The site on this TfoX N-terminal domain-containing protein from Comamonadaceae posed a problem of mixed chemistry. Aromatic and methionine side chains, spread over strands and loops, lay among arginines and lysines, so a binder had to cover greasy surface while accommodating the charges beside it.

Target sequence: MSDFVPFVQELLEDWAPVSARRMFGGHGLYHEGLMFAIVVDQRLYLKTDEVNRPEFEALGLLPFTYAMKGKDVALSYWAAPDAIFDAPEDAMRWAKSSWHAALRGHLAKAQARARSKAKLADKKAARSRQV

Starting nanobody (VHH) sequence: DVQLVESGGGLVQPGGSLRLSCAASGFTFSSYDMGWFRQAPGKEREFIGAINAGDGSTWYAVSEKGRFTISRDNSKNTLYLQMNSLRPEDTAVYYCAAQKPVGDGSFSFGGIRYWGQGTLVTVSS

Folding the sequences together gives this model.
């Protein structure tokens, strides 16, 4: 087993089932339908948000940046600390942190979609009253 | 039904050029990142490069060294790959692919969602 993606899946199996799907440039790693990590050039990057990102910053870790001209994409994924590879407890802690960031983003988008639907319904009701 | 149909493959001499097209239907083409892969006989499918849905920014696998150019025309639902200075090692089946943009993933179906059927490029004297 020399492939890095299966190695990461084994590393995290005590935490949760992790599936991998091909993406441009590498692989996305998923648990319960949420992408919480990516693998690019045999490096692991973990999903961050305003809640967990300070810990990455404190360790001097950097975001994944596309080597692209004119586009700033996927900056919410930051290099995994080397500690994630040292012990199962560290792997579990960092994976949970990353997955919870993905979950928070998912819930925020679901709430935003619900507000947009309510606003559209209010507009339809207002137009109906004009007639 | 979603379809990605590559065309423009064929036999070309070393040093030659070839332009591949990928015609898309059955989905909102302008909302997907599009990319190219290739697979030589006996090898794993290799990423070539991609072009983003929004501003059309491109990125390429390091190995391409500027020989290949990816472009898209959203009004025609078509992805392109211009290949120059072709070498025998470029012989492969070339595939286009569609991927939802990587972002603050709200649900599971990121990664490559759709694949084309492939078009064969043979570079031989």
């Amino acid at each position: 087993m020399s492939d890095f993606v299966p190695f990461v899946q084994e590393l995290l199996e005590d935490w949760a089932p992790v599936s991998a799907r091909r993406m441009f440039g590498g692989h996305g790693l998923y648990h319960e339908g949420l992408m919480f990590a990516i693998v690019v050039d045999q490096r692991l990057y973990l999903k961050t948000d305003e809640v967990n990102r300070p810990e990455f910053e404190a360790l001097g870790l950097l975001p994944f940046t596309y080597a692209m001209k004119g586009k700033d994409v996927a900056l919410s994924y930051w290099a995994a600390p080397d500690a994630i590879f040292d012990a199962p407890e560290d792997a579990m802690r960092w994976a949970k942190s990353s997955w919870h960031a993905a979950l928070r983003g998912h819930l925020a988008k679901a709430q935003a979609r619900a507000r947009s639907k309510a606003k559209l319904a209010d507009k339809k009701a207002a137009r109906s009253r004009q007639v | 039904d979603v379809q990605l149909v590559e065309s423009g493959g064929g036999l070309v001499q070393p040093g030659g050029s070839l332009r591949l097209s990928c015609a898309a239907s059955g989905f909102t083409f302008s909302s997907y990142d599009m990319g190219w892969f290739r697979q030589a006989p006996g090898k794993e499918r290799e990423f070539i490069g991609a072009i983003n849905a929004g501003d059309g920014s491109t990125w390429y696998a390091v190995s391409e060294k500027g020989r290949f150019t990816i472009s898209r025309d959203n009004s025609k639902n078509t992805l392109y790959l211009q290949m120059n200075s072709l070498r025998p090692e470029d012989t492969a089946v070339y595939y286009c692919a569609a991927q939802k943009p990587v972002g603050d993933g709200s649900f599971s179906f990121g990664g490559i969602r759709y694949w084309g059927q492939g078009t064969l490029v043979t570079v031989s004297s």

All structures and binding effects described here were computed predictions, not measurements. Numbering is sequential along each chain and follows no antibody scheme.

In the starting model, binder residues D33, F37, F47, A50, W59, A97, Q99 and I112 surrounded the target's loop residue F24, while the binder's third complementarity-determining region (CDR3) also reached across neighboring surface. Every substitution below was made in the binder.

## Design 1: positions 58 and 111

T to N at position 58 in CDR2 accompanied G to R at position 111 in CDR3. The threonine had grazed target A67 and M68, and the glycine backbone had hydrogen-bonded to target Y30. Predicted engagement of the target waned relative to the start. No reliable pose emerged, but an added positive charge may have been unwelcome near target R21 and R22.

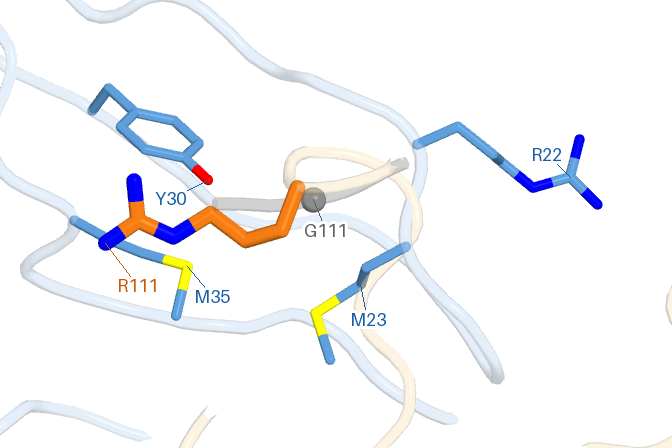
G to R at position 111 is overlaid on the earlier pose, with the old residue gray, the new one orange, and target R22, M23, Y30 and M35 blue. These views use one predicted model apiece and draw its polar contacts as dashes; some don't hold up in repeat predictions, and the text doesn't count them.

## Design 2: positions 50 and 110

A to T at position 50 in CDR2 was paired with G to A at position 110 in CDR3. The original alanine had rested against target F24, and the glycine had skimmed target R21 and Y30. With both applied, binding was expected to weaken, and the start was retained. The complex could not be modelled confidently, although both substitutions added bulk where room may have been scarce.

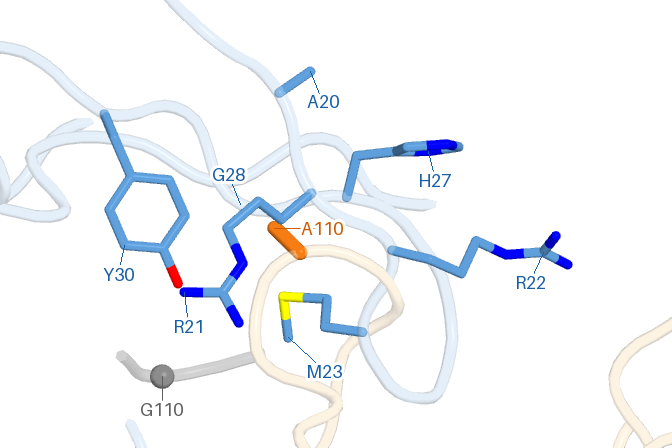
G to A at position 110 is overlaid on the earlier pose near target R21, R22 and Y30.

## Design 3: positions 57 and 108

S to R was introduced at both position 57 in CDR2 and position 108 in CDR3. The first serine had touched target M68, while the second had made backbone hydrogen bonds to target R21 and G33. The change seemed to hurt predicted binding and was dropped. Placement of the binder was uncertain, but two long cations plausibly suited this basic site poorly.

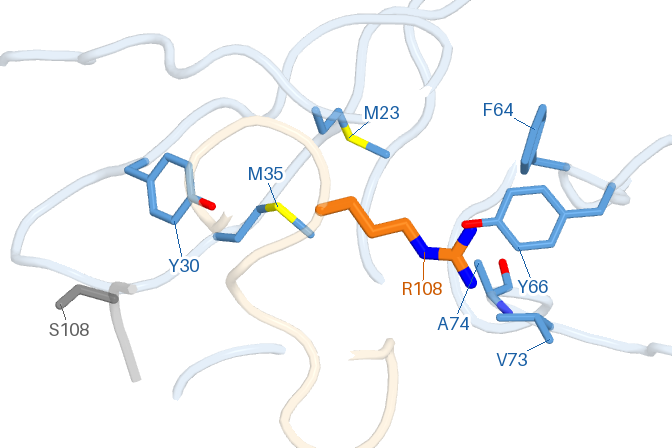
S to R at position 108 is overlaid on the earlier pose near target Y30, M35 and Y66.

## Design 4: positions 107 and 111

Within CDR3, F to L at position 107 joined G to E at position 111. The phenylalanine had leaned on target H106, and the glycine backbone had bonded to target Y30. Predicted binding improved greatly over the start, making this the best design so far.

The pose shifted. Binder E111 lay against target R21 and formed a salt bridge with it, while L107 only brushed target Y66 and L75. The binder also gained hydrogen bonds from its G103 backbone to target K109 and from D104 to target Y77, and its S108 met target Y66. Charge pairing was a likely contributor, though its effect could not be separated from that of the leucine. Both substitutions were carried forward.

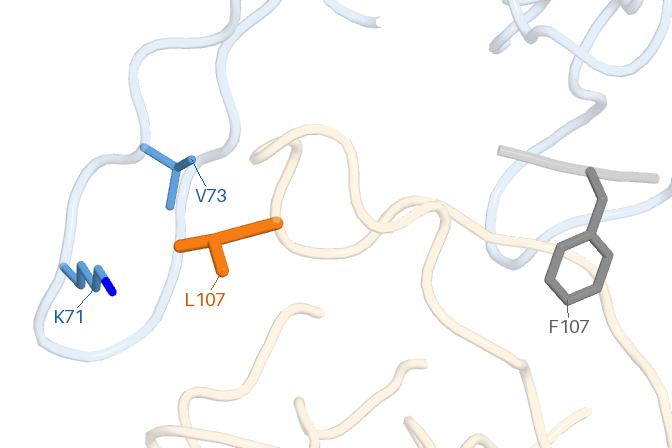
F to L at position 107 appears near target K71 and V73, with the old binder overlaid on the new pose.

## Design 5: positions 55 and 98

D to Y at position 55 in CDR2 came with A to S at position 98 in CDR3. The aspartate had formed a salt bridge with target K71, and the alanine had lightly touched target F24. Modelled engagement fell sharply below that of design 4.

Binder Y55 found no stable partner, and S98 remained marginal. Contacts with target M23, M35 and Y77 were lost elsewhere, although the binder's R45 backbone gained a hydrogen bond to target R22. Removing a charge complementary to the lysine may have contributed to the decline.

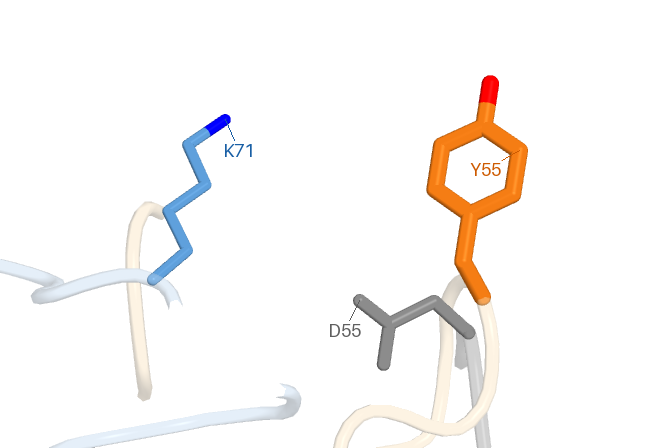
D to Y at position 55 is shown beside target K71.

## Design 6: positions 106 and 109

This design combined S to P at position 106 with F to H at position 109, both in CDR3. The serine had grazed target K47, S76 and Y77, whereas the phenylalanine had nestled among target M23, M35, I38, F64, L75 and Y77. With these substitutions, binding was expected to be much weaker than in design 4.

Binder H109 retained only target M35, and P106 reached target M68. Neighboring loop contacts with target K109, Y77 and Y66 disappeared. The smaller, more polar imidazole probably filled the hydrophobic pocket poorly, and proline may also have redirected the loop.

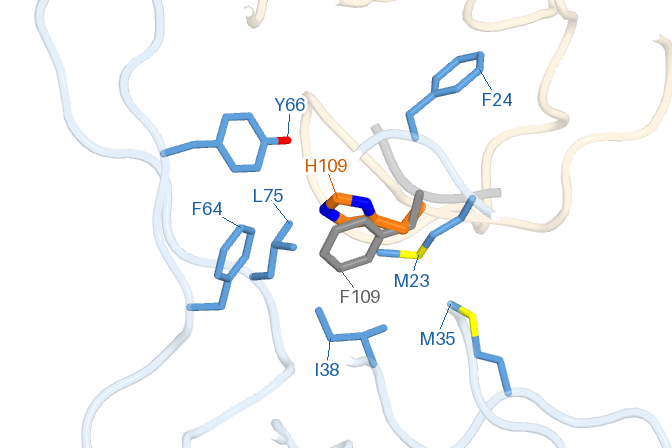
F to H at position 109 is shown among target M23, M35, I38, F64 and L75.

## Design 7: positions 99 and 109

Q to G at position 99 in CDR3 was combined with F to Y at position 109. The glutamine had lain against target M23 and F24 and hydrogen-bonded to the F24 backbone, and the phenylalanine had occupied its hydrophobic pocket. The pair appeared to hurt predicted binding badly relative to design 4.

Binder G99 scarcely reached target F24. Y109 touched target M23, F24, F64 and Y66 but left M35, I38, L75 and Y77, and added packing elsewhere did not compensate. Both the missing amide and the difficulty of burying a hydroxyl were plausible costs.

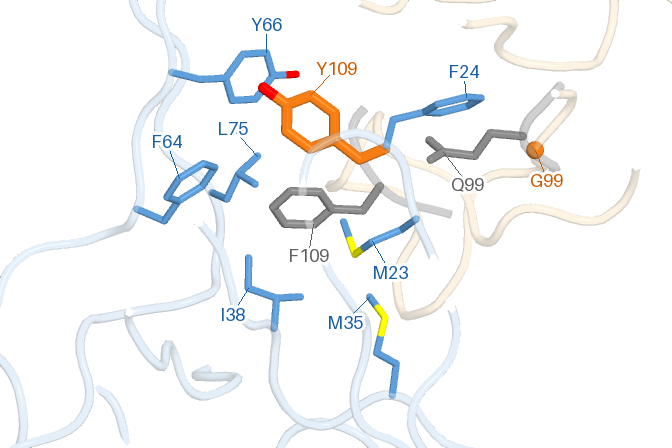
F to Y at position 109 and Q to G at position 99 appear with target M23, F24, F64 and Y66.

## Design 8: positions 109 and 112

F to P at position 109 replaced the pocket-filling ring, alongside I to L at position 112 in CDR3. The isoleucine had contacted target R22, M23 and F24 and shared a main-chain hydrogen bond with R22. Computed binding deteriorated severely against design 4, and no dependable pose remained. Proline presumably could not supply the aromatic surface, while the effect of leucine's different branching stayed unresolved.

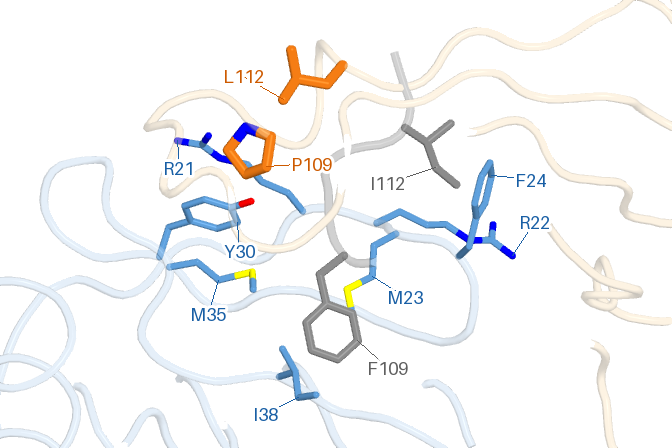
F to P at position 109 and I to L at position 112 are overlaid on the earlier pose near target R22, M23, F24 and M35.

## Design 9: positions 59 and 111

W to Y at position 59 in CDR2 accompanied E to L at position 111. The tryptophan had covered target F24, Y66 and M68, and the glutamate had paired with target R21. Predicted engagement waned steeply compared with design 4. The new contacts were too uncertain to read, but leucine could not form a salt bridge and tyrosine offered a smaller ring, either of which might have mattered.

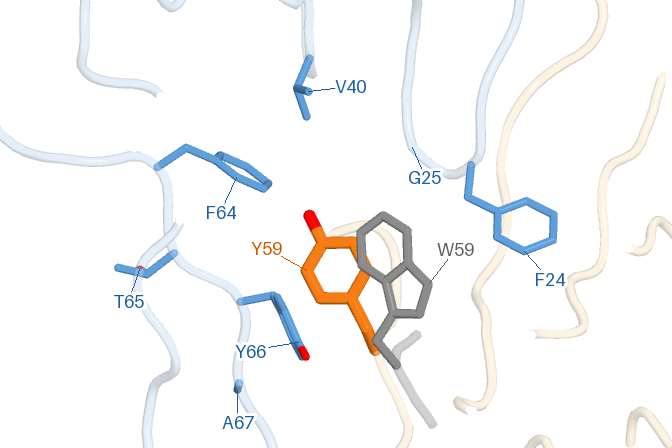
W to Y at position 59 is shown near target F24, G25, F64 and Y66.

## Design 10: positions 103 and 105

G to Y at position 103 and G to W at position 105 altered two CDR3 residues near target K109. The first had bonded to it through the backbone, and the second had just reached it. Once both were applied, binding was expected to fall far below that of design 4.

Binder Y103 held no lasting contact, and W105 still only grazed the lysine. Other loop contacts with target F64, Y66 and Y77 were lost. The glycines may have allowed a turn that bulky residues disfavored.

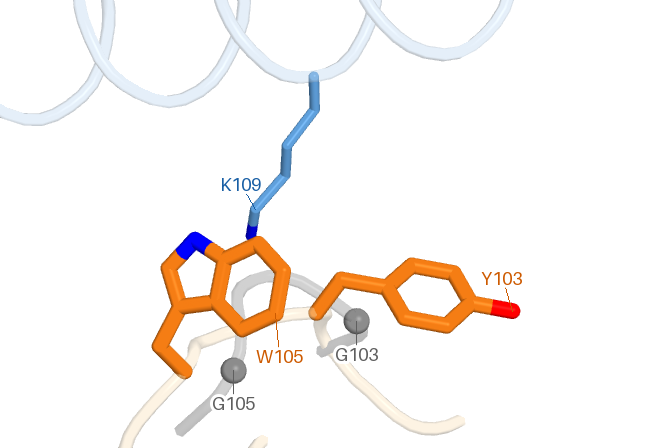
G to W at position 105 and G to Y at position 103 appear beside target K109.

## Design 11: positions 107 and 109

L to F at position 107 was paired with F to Y at position 109. The leucine had brushed target Y66 and L75, next to the phenylalanine's pocket. The change seemed to hurt modelled binding greatly, leaving design 4 the best design so far.

Binder F107 settled against target F64, Y66 and L75, with a backbone hydrogen bond to Y66, but Y109 kept only target M23, M35 and Y77. Loop hydrogen bonds to target K109 and Y77 also vanished. As in design 7, the hydroxyl may have unseated the ring, although neither design tested it alone.

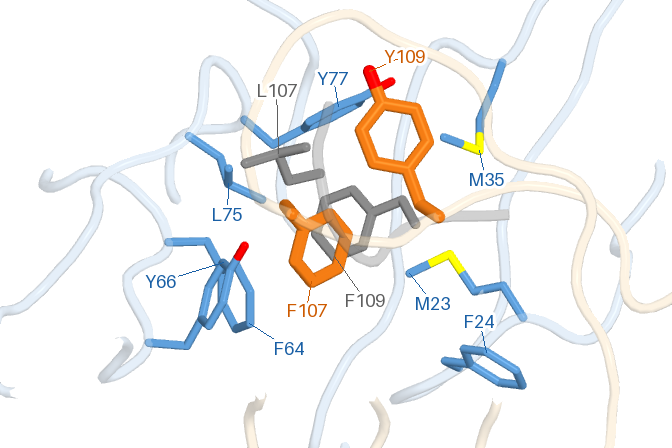
F to Y at position 109 and L to F at position 107 appear among target M23, F64, Y66 and L75.

## Design 12: positions 107 and 108

L to E at position 107 joined S to P at position 108. The leucine had made only glancing contact with target Y66 and L75, and the serine had rested on Y66. Predicted binding improved over design 4, and both substitutions entered the best design so far.

Binder E107 lay against target L75 and S76, hydrogen-bonding to both the backbone and the side chain of S76, while P108 fitted against target Y66 and L75. The binder's R45 backbone bonded to target R22, although D104 lost its salt bridge to target K47 and its hydrogen bond to Y77. A carboxylate acceptor and a stiffer, nonpolar neighbor together probably outweighed those losses.

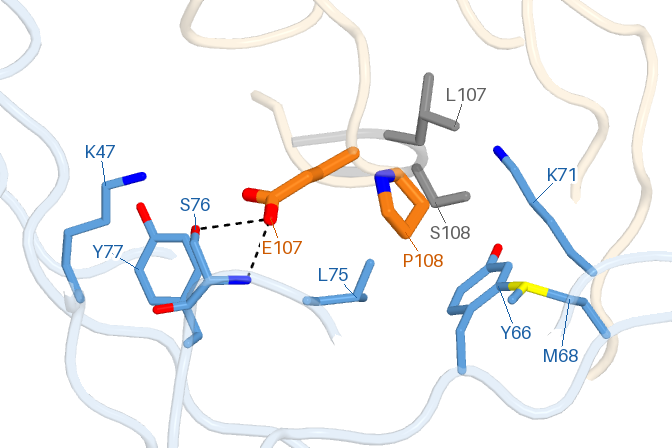
L to E at position 107 and S to P at position 108 appear with target Y66, L75 and S76.

## Design 13: positions 59 and 102

W to Y at position 59 came with V to L at position 102 in CDR3. The tryptophan had spanned target F24 and Y66, hydrogen-bonding to the latter, and the valine had touched target M35. Computed engagement dropped far below that of design 12.

Binder L102 preserved the methionine contact, whereas Y59 kept only its packing against target Y66. This suggested that the larger indole was better able to bridge the two target rings, though a cost from leucine was not excluded.

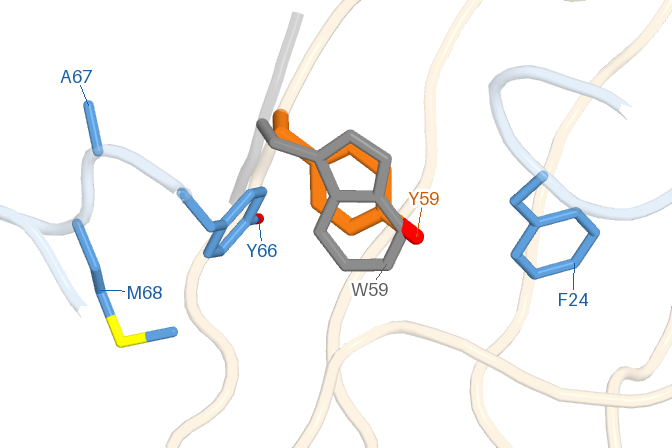
W to Y at position 59 is shown with target F24, Y66, A67 and M68.

## Design 14: positions 35 and 99

G to L at position 35 in CDR1 was combined with Q to M at position 99. The glycine had bordered target F24, and the glutamine had touched target M23 and F24 and bonded to the F24 backbone. With this pair, binding was expected to weaken drastically from design 12. No trustworthy pose was obtained. Leucine may have crowded the target's ring, and methionine lacked glutamine's hydrogen-bonding amide.

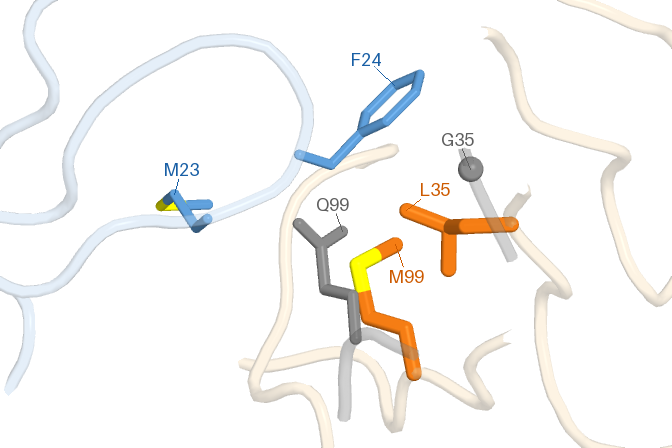
Q to M at position 99 and G to L at position 35 appear beside target M23 and F24.

## Design 15: positions 99 and 112

Q to M at position 99 accompanied I to Y at position 112. Between them, the original residues had held target R22, M23 and F24 through packing and hydrogen bonds to the target's backbone. The change seemed to hurt predicted binding severely relative to design 12. The geometry was unresolved, leaving the lost amide and the bulk of tyrosine as possible explanations.

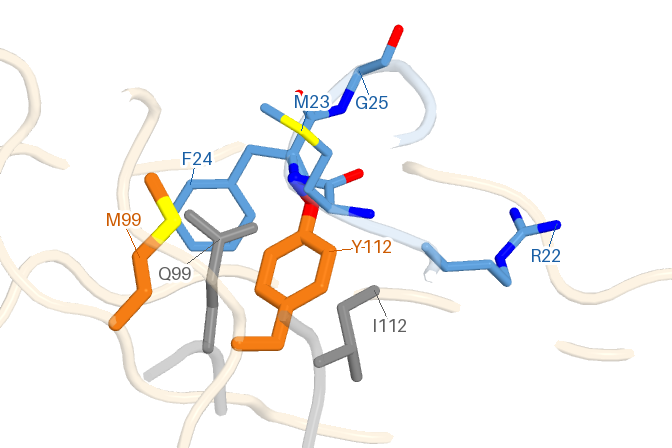
I to Y at position 112 and Q to M at position 99 appear with target R22, M23, F24 and G25.

## What the predictions favored

Design 12 was the best overall, with a confidently modelled interface and far better predicted binding than the start. It carried F to E at position 107, S to P at position 108 and G to E at position 111.

Final sequence: DVQLVESGGGLVQPGGSLRLSCAASGFTFSSYDMGWFRQAPGKEREFIGAINAGDGSTWYAVSEKGRFTISRDNSKNTLYLQMNSLRPEDTAVYYCAAQKPVGDGSEPFGEIRYWGQGTLVTVSS

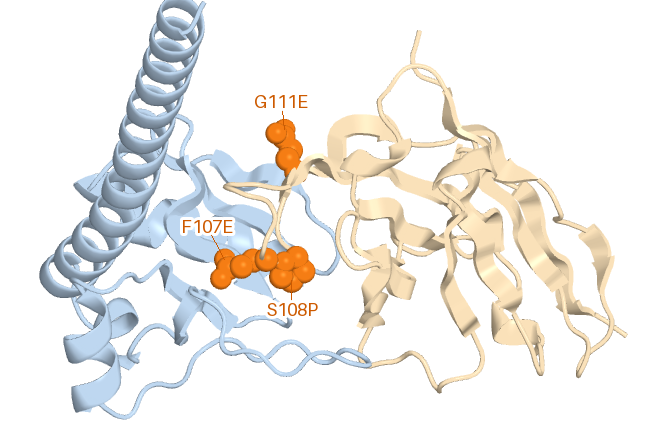
The final complex shows the target in pale blue and the binder in pale orange, with side chains that differ from the start as orange spheres.

The predictions favored a reciprocal fit of two phenylalanines. Target F24 was enclosed by binder D33, F37, F47, A50, W59, A97, Q99 and I112, with an apparent preference for an indole at 59, an amide at 99 and a branched aliphatic side chain at 112. In return, binder F109 occupied the pocket lined by target M23, M35, I38, F64, L75 and Y77. Around this core, the favored binder placed carboxylates at 111 and 107 to meet target R21 and S76, respectively, and a proline at 108 against target Y66 and L75.

The predictions disfavored designs that added arginines facing this basic site, removed the acid at binder position 55 or 111, put a polar ring or proline at 109, or enlarged the small residues at 35, 50, 103, 105 and 110. Because substitutions always came in pairs, each preference at a single position remained an inference.